Client: Which surface of the target does the binder cover?

Consultant: The site spans helices, strands and connecting loops of an OmpR/PhoB-type domain-containing protein from Faecalibacterium. All structures and binding effects here are computed, not measured.

Client: The target sequence is: MQAKRLCAHGVQLELDCNRVWVDGREVNLTETEYKILRLLMQNPQRIFPVQTLYELVWNEPYYYVSNGTVMVHIRNLRTKIEEDPQSPRRICTVWGKGYHFANGGEDDHE

The starting antibody Fv is: VH: QVQLQETGGGLVQPGASMKLSCKASGFSLTGSSVYWVRQRPGQGLEWVAWIDFHLGLKDYNDKVKGRATITRDTSSNTAYLQMSSLTSEDTAVYYCARLLDDLDYWGQGTTVTVSS VL: DIVLTQTPLTLPVSPGQRATISCRASQSLDDGGYSLLQWYQQKPGQPPKLLVYWVSNLESGVPARFSGSGSGTDFTLTIHPVEPEDFATYFCQQYDWYTLTFGGGTKLEIK

A model of the two together, with the target as the first chain:
Amino acid sequence: MQAKRLCAHGVQLELDCNRVWVDGREVNLTETEYKILRLLMQNPQRIFPVQTLYELVWNEPYYYVSNGTVMVHIRNLRTKIEEDPQSPRRICTVWGKGYHFANGGEDDHE
Amino acid sequence: QVQLQETGGGLVQPGASMKLSCKASGFSLTGSSVYWVRQRPGQGLEWVAWIDFHLGLKDYNDKVKGRATITRDTSSNTAYLQMSSLTSEDTAVYYCARLLDDLDYWGQGTTVTVSS
Amino acid sequence: DIVLTQTPLTLPVSPGQRATISCRASQSLDDGGYSLLQWYQQKPGQPPKLLVYWVSNLESGVPARFSGSGSGTDFTLTIHPVEPEDFATYFCQQYDWYTLTFGGGTKLEIK
């Protein structure tokens, strides 16, 4: 049993339940937003193509009809965890490749 | 005061090279991409090249592949487009635009005229 | 590549009336209940300005007289009522993560 938090770039996320803090303030994410954030933070070096991210988070096969679904949830997630959603530093887009969490470099110590 | 500013346009000879700059101010390009989009006189819009500011991944329209180079400087928040072997078909207004989920911020454009 | 065909090429309307501009894609843009189809306005000597993203969502600061709709291959931008500042050229644009293309444009002109 592991009751651990992922911590990076001012974001703290509990692995076991939907509890997330940004710069010490708890934020309310939907289950889908939480699962996206958890997946990205668990794999900080990995770029997730839209198809892969959809299949892992929704547990459904991808058939090109899912890009908009992922993009809507990424946009909503950014409004909740980015200091400026128009200049994201936590949830990054690589056009033509997918999404990733910002690479390491800052440690958050509480 | 979000702004994109293109520079580097002007009159050039056929076969010459050009280098265009796109500087962003009021926001960071980190985490997003820059597209160069051109508009020939009386024509619609055509993408030229894009570059991702985080990882530096890039791609080019087939019409310019082999003679175009897109680069970025993250410290100066600036993207560059260099093209060689220019022809009259490259005469256009060149815009840079920020892509995050859509092309939401656009510069005023810089005009490149290729004439003998 | 996906081809976007706009109709009409030129649309004369009087201020106060309804303008309807069509964009047809060479293949379906449907993606999980969303389509990545945008509308831009361009006035002479100015860059394009984003009006509508993902078919029907208004960009911040865009007046409510603009609306977008459609699905599959058929999309529409509606302006009602048309105001004097709306006379411009309108472009649709799509991307599916791998390609980005624009429609040929529709010029909205005073009647």

Consultant: Numbering is sequential along each chain. Binder residues carry VH or VL, and all others are the target's. Each mutant is compared with the parent sequence, the best design so far.

Client: The start has no reliable pose, so its contacts are unknown. Will VH D101->E/VL D30->F, in CDR-H3 and CDR-L1, let it engage the target more strongly?

Consultant: No, less strongly, by prediction. One acid lengthens and another becomes aromatic, but there is still no dependable pose to explain the result.

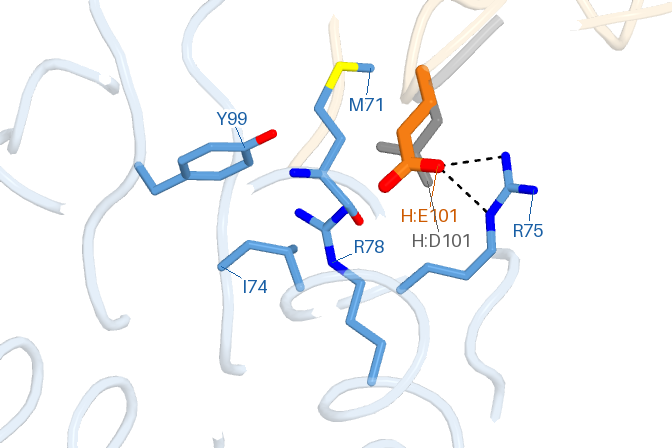
VH D101->E is shown with the old side chain gray, the new one orange, and target residues including M71, R75 and R78 blue. Throughout, dashed lines are the polar contacts of just the one model drawn; only those that persist from model to model count as bonds in the text.

Client: Tag VH F27->E/VL G33->Q, in CDR-H1 and CDR-L1, as better, worse or tie.

Consultant: Worse, as modelled. This more polar mutant cannot be placed reliably either, so the cause is unclear.

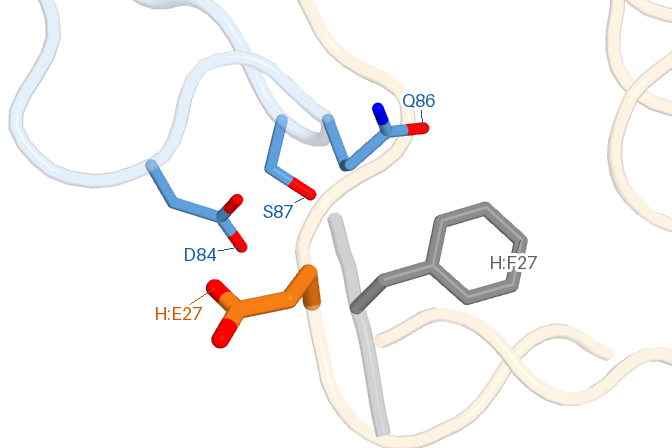
VH F27->E is shown near D84, Q86 and S87.

Client: Does VH T30->Y/VH L99->I, in CDR-H1 and CDR-H3, disrupt association with the target?

Consultant: No, predicted association is greatly promoted, and this becomes the parent sequence. A defined pose emerges, with VH Y30 against R89 and C92, and VH I99 against W95. The broad ring and branched aliphatic chain plausibly supply two packing points, though their contributions cannot be separated.

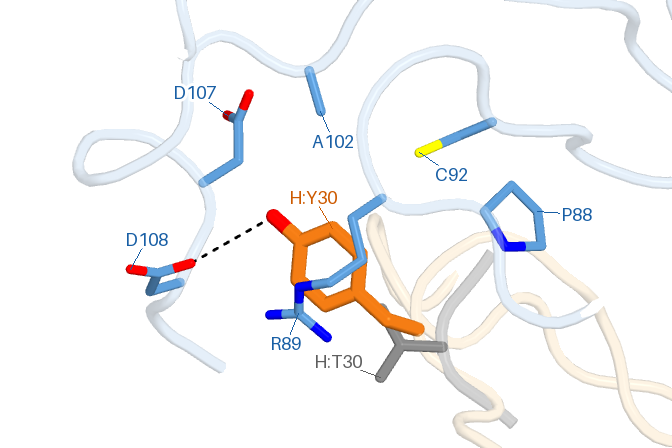
VH T30->Y is shown near P88, R89 and C92.

Client: VH D101 touches M71 and forms a salt bridge with R75, while VL Y98 in CDR-L3 rests on G96. Verdict on VH D101->N/VL Y98->E?

Consultant: Detrimental, in the prediction. VH N101 only grazes the target, VL E98 finds no stable contact, and VH S33 loses its hydrogen bond to the W95 backbone. Removing the charge facing R75 is a likely cost.

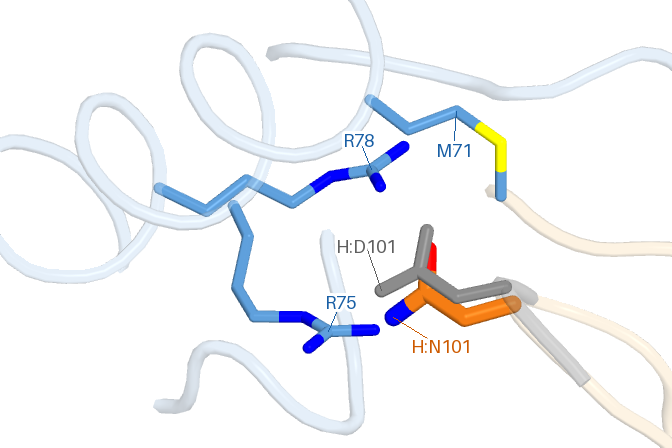
VH D101->N is shown near M71, R75 and R78.

Client: VH S28 in CDR-H1 hydrogen-bonds to R89 and, through its backbone, to S87. Tell me whether VH S28->Y/VH D101->N binds better or worse than the parent sequence.

Consultant: Far worse, as computed, with no reliable pose. The acid is missing again, and tyrosine may be too bulky for the serine's niche.

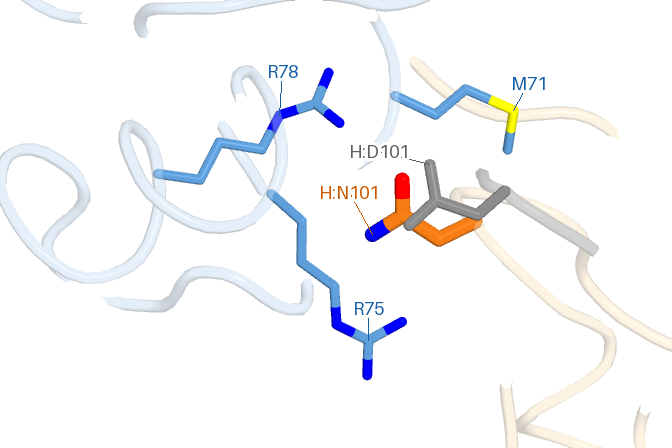
This mutant's VH D101->N is shown with M71, R75 and R78.

Client: VH G31 in CDR-H1 makes backbone-to-backbone hydrogen bonds with P88 and T93, while VL D96 in CDR-L3 has no regular partner. Will VH G31->H/VL D96->L strengthen engagement?

Consultant: No, weaker engagement is expected. VH H31 meets C92 and hydrogen-bonds to D108, and VL L96 touches S66, but the pose shifts and VH S28 loses both hydrogen bonds. Glycine probably allows a close backbone approach that histidine obstructs.

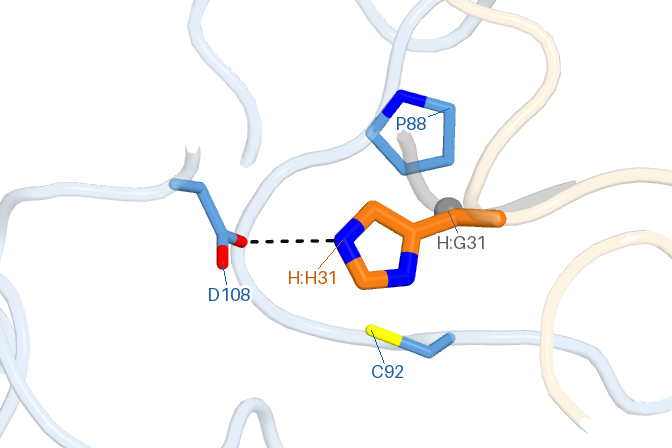
VH G31->H is shown near P88, C92 and D108.

Client: VH L55 in CDR-H2 lies against I47 and H100, and VH D101 pairs with R75. Is VH L55->F/VH D101->E better, worse or a tie?

Consultant: Worse, by prediction. Both new residues keep those partners, but VH H54 loses C92 and VH R72 loses its salt bridge with E110. The larger side chains may nudge their neighbours out of place.

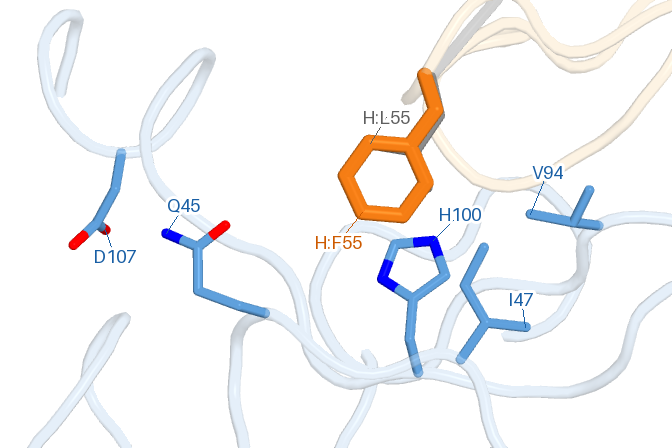
VH L55->F is shown near I47, V94 and H100.

Client: VH D52 in CDR-H2 touches V94, and VL Y95 in CDR-L3 touches W95. Does VH D52->W/VL Y95->I disrupt association?

Consultant: Yes, modelled association is severely disrupted, leaving no trustworthy pose. Tryptophan may crowd V94, or removing the ring beside W95 may hurt.

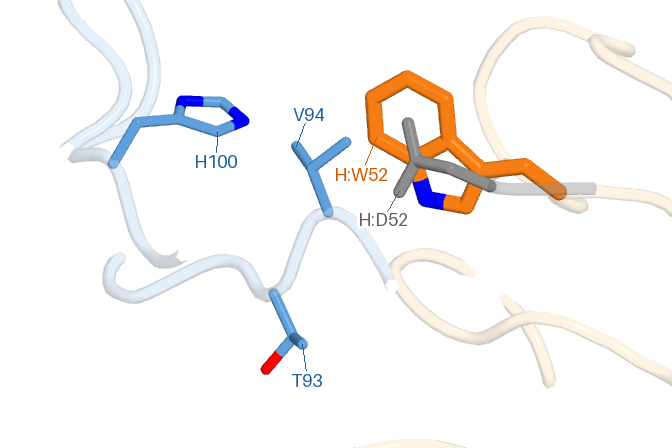
VH D52->W is shown near T93, V94 and H100.

Client: VH R98 in CDR-H3 hydrogen-bonds to the backbone and side chain of Q86, while VL D96 lacks a steady partner. Verdict on VH R98->M/VL D96->N?

Consultant: Strongly detrimental, as computed, and the pose becomes uncertain. Methionine cannot donate arginine's hydrogen bonds, which may contribute.

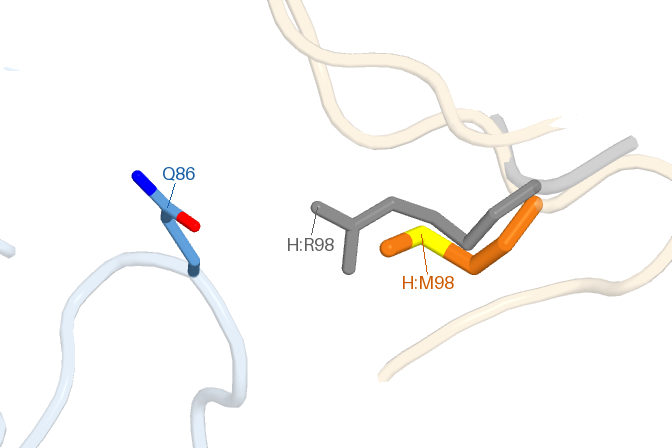
VH R98->M is shown beside Q86.

Client: VL G33 makes no lasting contact, and VL Y98 rests on G96. Tell me whether VL G33->P/VL Y98->E binds better or worse.

Consultant: Better, by prediction, so it becomes the parent sequence. VL P33 only brushes S66, and VL E98 skims W95 and G96, while some VH contacts disappear. The contacts do not explain the gain, though proline may stiffen CDR-L1. VL Y98->E also appears in an earlier losing pair, so its own value is uncertain.

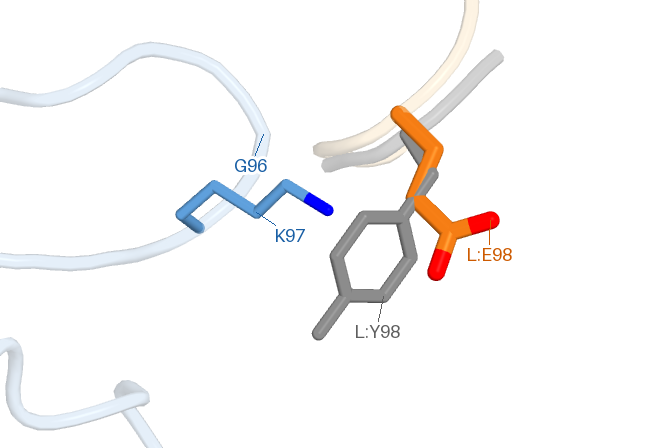
VL Y98->E is shown near G96 and K97.

Client: Framework residue VL Y53 grazes R75, and VL Y95 lies against W95. Will VL Y53->E/VL Y95->W let the binder engage more strongly?

Consultant: No, about as strongly in the model, and the parent sequence stays. VL E53 and VH D102 form salt bridges with R75, and VL W95 contacts M71 and W95. The cost of stripping water from the charges may offset these additions.

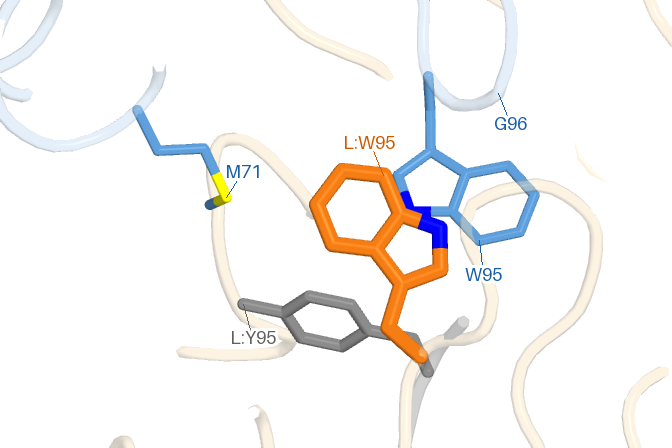
VL Y95->W is shown near M71, W95 and G96.

Client: In CDR-L3, VL W97 covers V50, N67 and M71, and VL E98 skims W95 and G96. How would you tag VL W97->D/VL E98->D?

Consultant: A predicted tie, so neither substitution is kept. VL D97 hardly reaches the target, but VL D98 forms a salt bridge with K97, and VH W50 gains packing on V94 and K97. These gains may balance the lost ring.

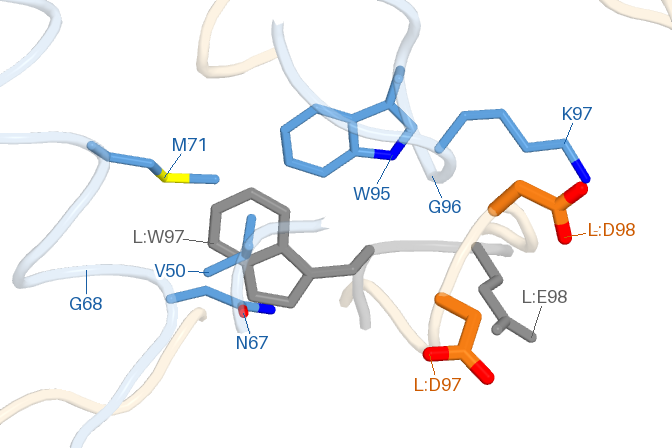
VL W97->D/VL E98->D is shown with V50, N67, M71, W95 and K97.

Client: VH R98 still bonds to Q86, and VL G32 in CDR-L1 brushes S66. Does VH R98->Y/VL G32->E disrupt association?

Consultant: Yes, predicted association suffers greatly. VH Y98 keeps only the bond to the Q86 backbone, and VL E32 has no stable partner. The pose shifts, with VH D101 trading R75 for R78. Both mutants replacing VH R98 fare badly, suggesting that it helps position the binder, though each carries a second substitution.

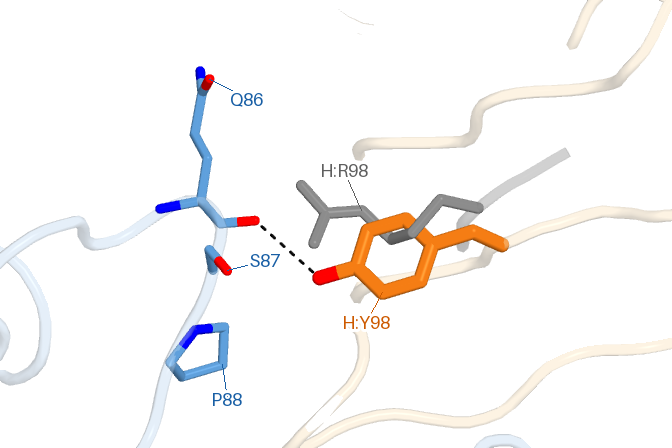
VH R98->Y is shown near Q86, S87 and P88.

Client: In CDR-H2, VH D52 touches V94, while VH H54 contacts C92, H100 and A102 and hydrogen-bonds to N103. Verdict on VH D52->S/VH H54->S?

Consultant: Beneficial, as modelled, and both enter the parent sequence. VH S52 keeps V94, VH S54 touches C92 and hydrogen-bonds to H100, and VH S33 regains its bond to the W95 backbone. Small polar side chains may let the loop settle against the strands.

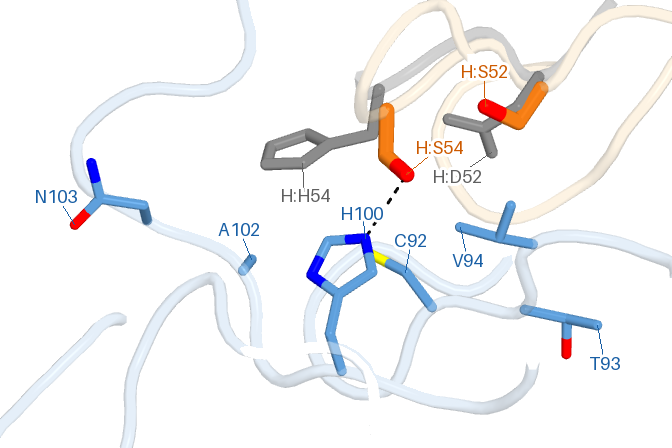
VH D52->S/VH H54->S is shown with C92, V94, H100 and N103.

Client: VH Y30 lies against R89, C92 and E106, and VH S52 against V94. Does VH Y30->R/VH S52->D leave binding better or worse?

Consultant: Far worse, by prediction. VH R30 forms a salt bridge with D107 and VH D52 still touches V94, but the hydrogen bonds from VH S28 to R89 and VH G31 to P88 disappear. The new charge pair seems a poor exchange for a well-seated CDR-H1, and the restored aspartate may also cost something.

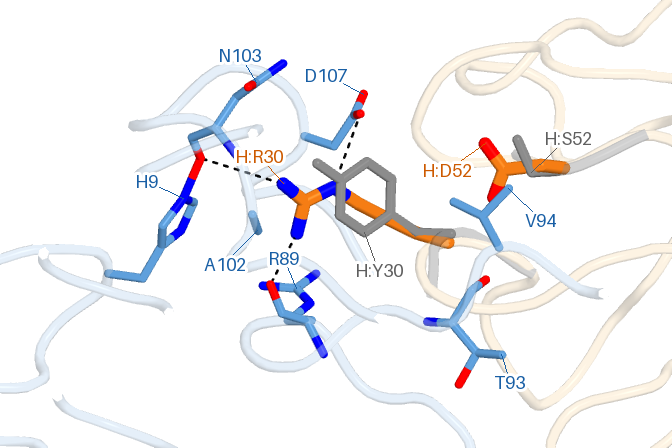
VH Y30->R/VH S52->D is shown with R89, V94 and D107.

Client: VH L55 contacts I47 and H100, and VH I99 contacts W95. Will VH L55->R/VH I99->V give stronger engagement?

Consultant: No, about the same is expected, so the parent sequence stands. VH R55 keeps those partners and hydrogen-bonds to H100, N103 and the backbones of P44 and Q45. VH V99 still meets W95. The added bonds may merely replace bonds to water.

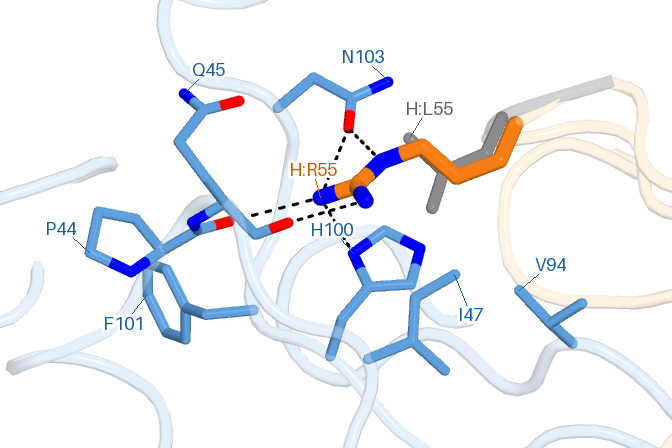
VH L55->R is shown near P44, Q45, I47, H100 and N103.

Client: VH W50 in CDR-H2 rests on W95 and K97, while VL D31 in CDR-L1 hydrogen-bonds with S66, N67 and G68. Tag VH W50->I/VL D31->G as better, worse or tie.

Consultant: Better, as computed, and both are kept. VH I50 retains W95, while VL G31 only brushes Y62, V65 and N67. VL E98 gains a salt bridge with K97 and VL L36 meets N67, although VL W97 leaves V50 and N67. The smaller residues may give their neighbours room to rearrange.

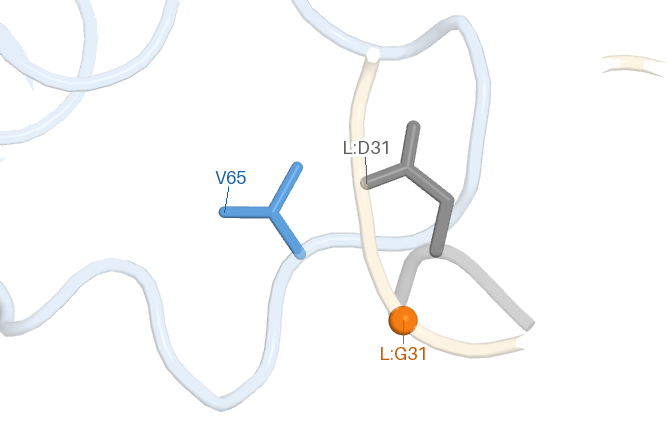
VL D31->G is shown near V65, with the old binder laid onto the new pose.

Client: Which design is best overall?

Consultant: That last mutant, which is predicted to bind far better than the start and has a confidently modelled interface. It carries VH T30->Y/W50->I/D52->S/H54->S/L99->I and VL D31->G/G33->P/Y98->E.

Its sequence is: VH: QVQLQETGGGLVQPGASMKLSCKASGFSLYGSSVYWVRQRPGQGLEWVAIISFSLGLKDYNDKVKGRATITRDTSSNTAYLQMSSLTSEDTAVYYCARILDDLDYWGQGTTVTVSS VL: DIVLTQTPLTLPVSPGQRATISCRASQSLDGGPYSLLQWYQQKPGQPPKLLVYWVSNLESGVPARFSGSGSGTDFTLTIHPVEPEDFATYFCQQYDWETLTFGGGTKLEIK

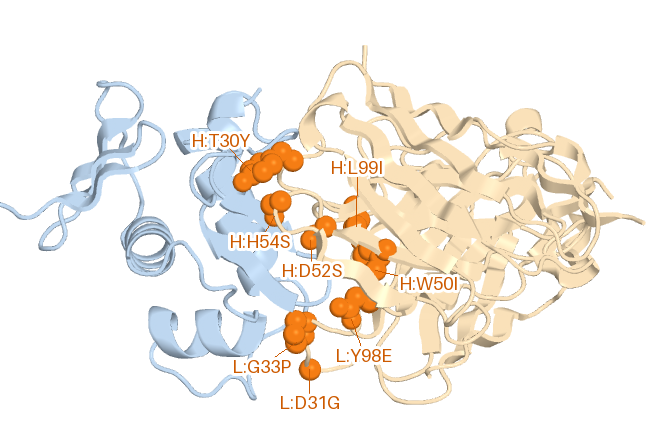
The final complex is shown with the target pale blue, the binder pale orange, and side chains that differ from the start as orange spheres.

Client: What does this target want from a binder?

Consultant: The predictions favor hydrophobic packing around W95, from VH Y35, VH I50, VH I99 and VL Y95. Along the strands and adjoining loop, they favor an aromatic at VH 30, glycine at VH 31, and small polar residues at VH 28, VH 52 and VH 54. VH R98 bonds to Q86, while the acids VH D101 and VL E98 pair with R75 and K97. VL W54 covers the helix at M71, V72 and R75, and CDR-L1, with VL G31 and VL P33, offers its backbone to N67.

They argue against bulk at VH 28, VH 31 or VH 52, against arginine at VH 30, and against replacing VH R98 or VH D101. Extra salt bridges or hydrogen bonds do not by themselves ensure better predicted binding. Because the substitutions come in pairs, each preference at a single position remains an inference.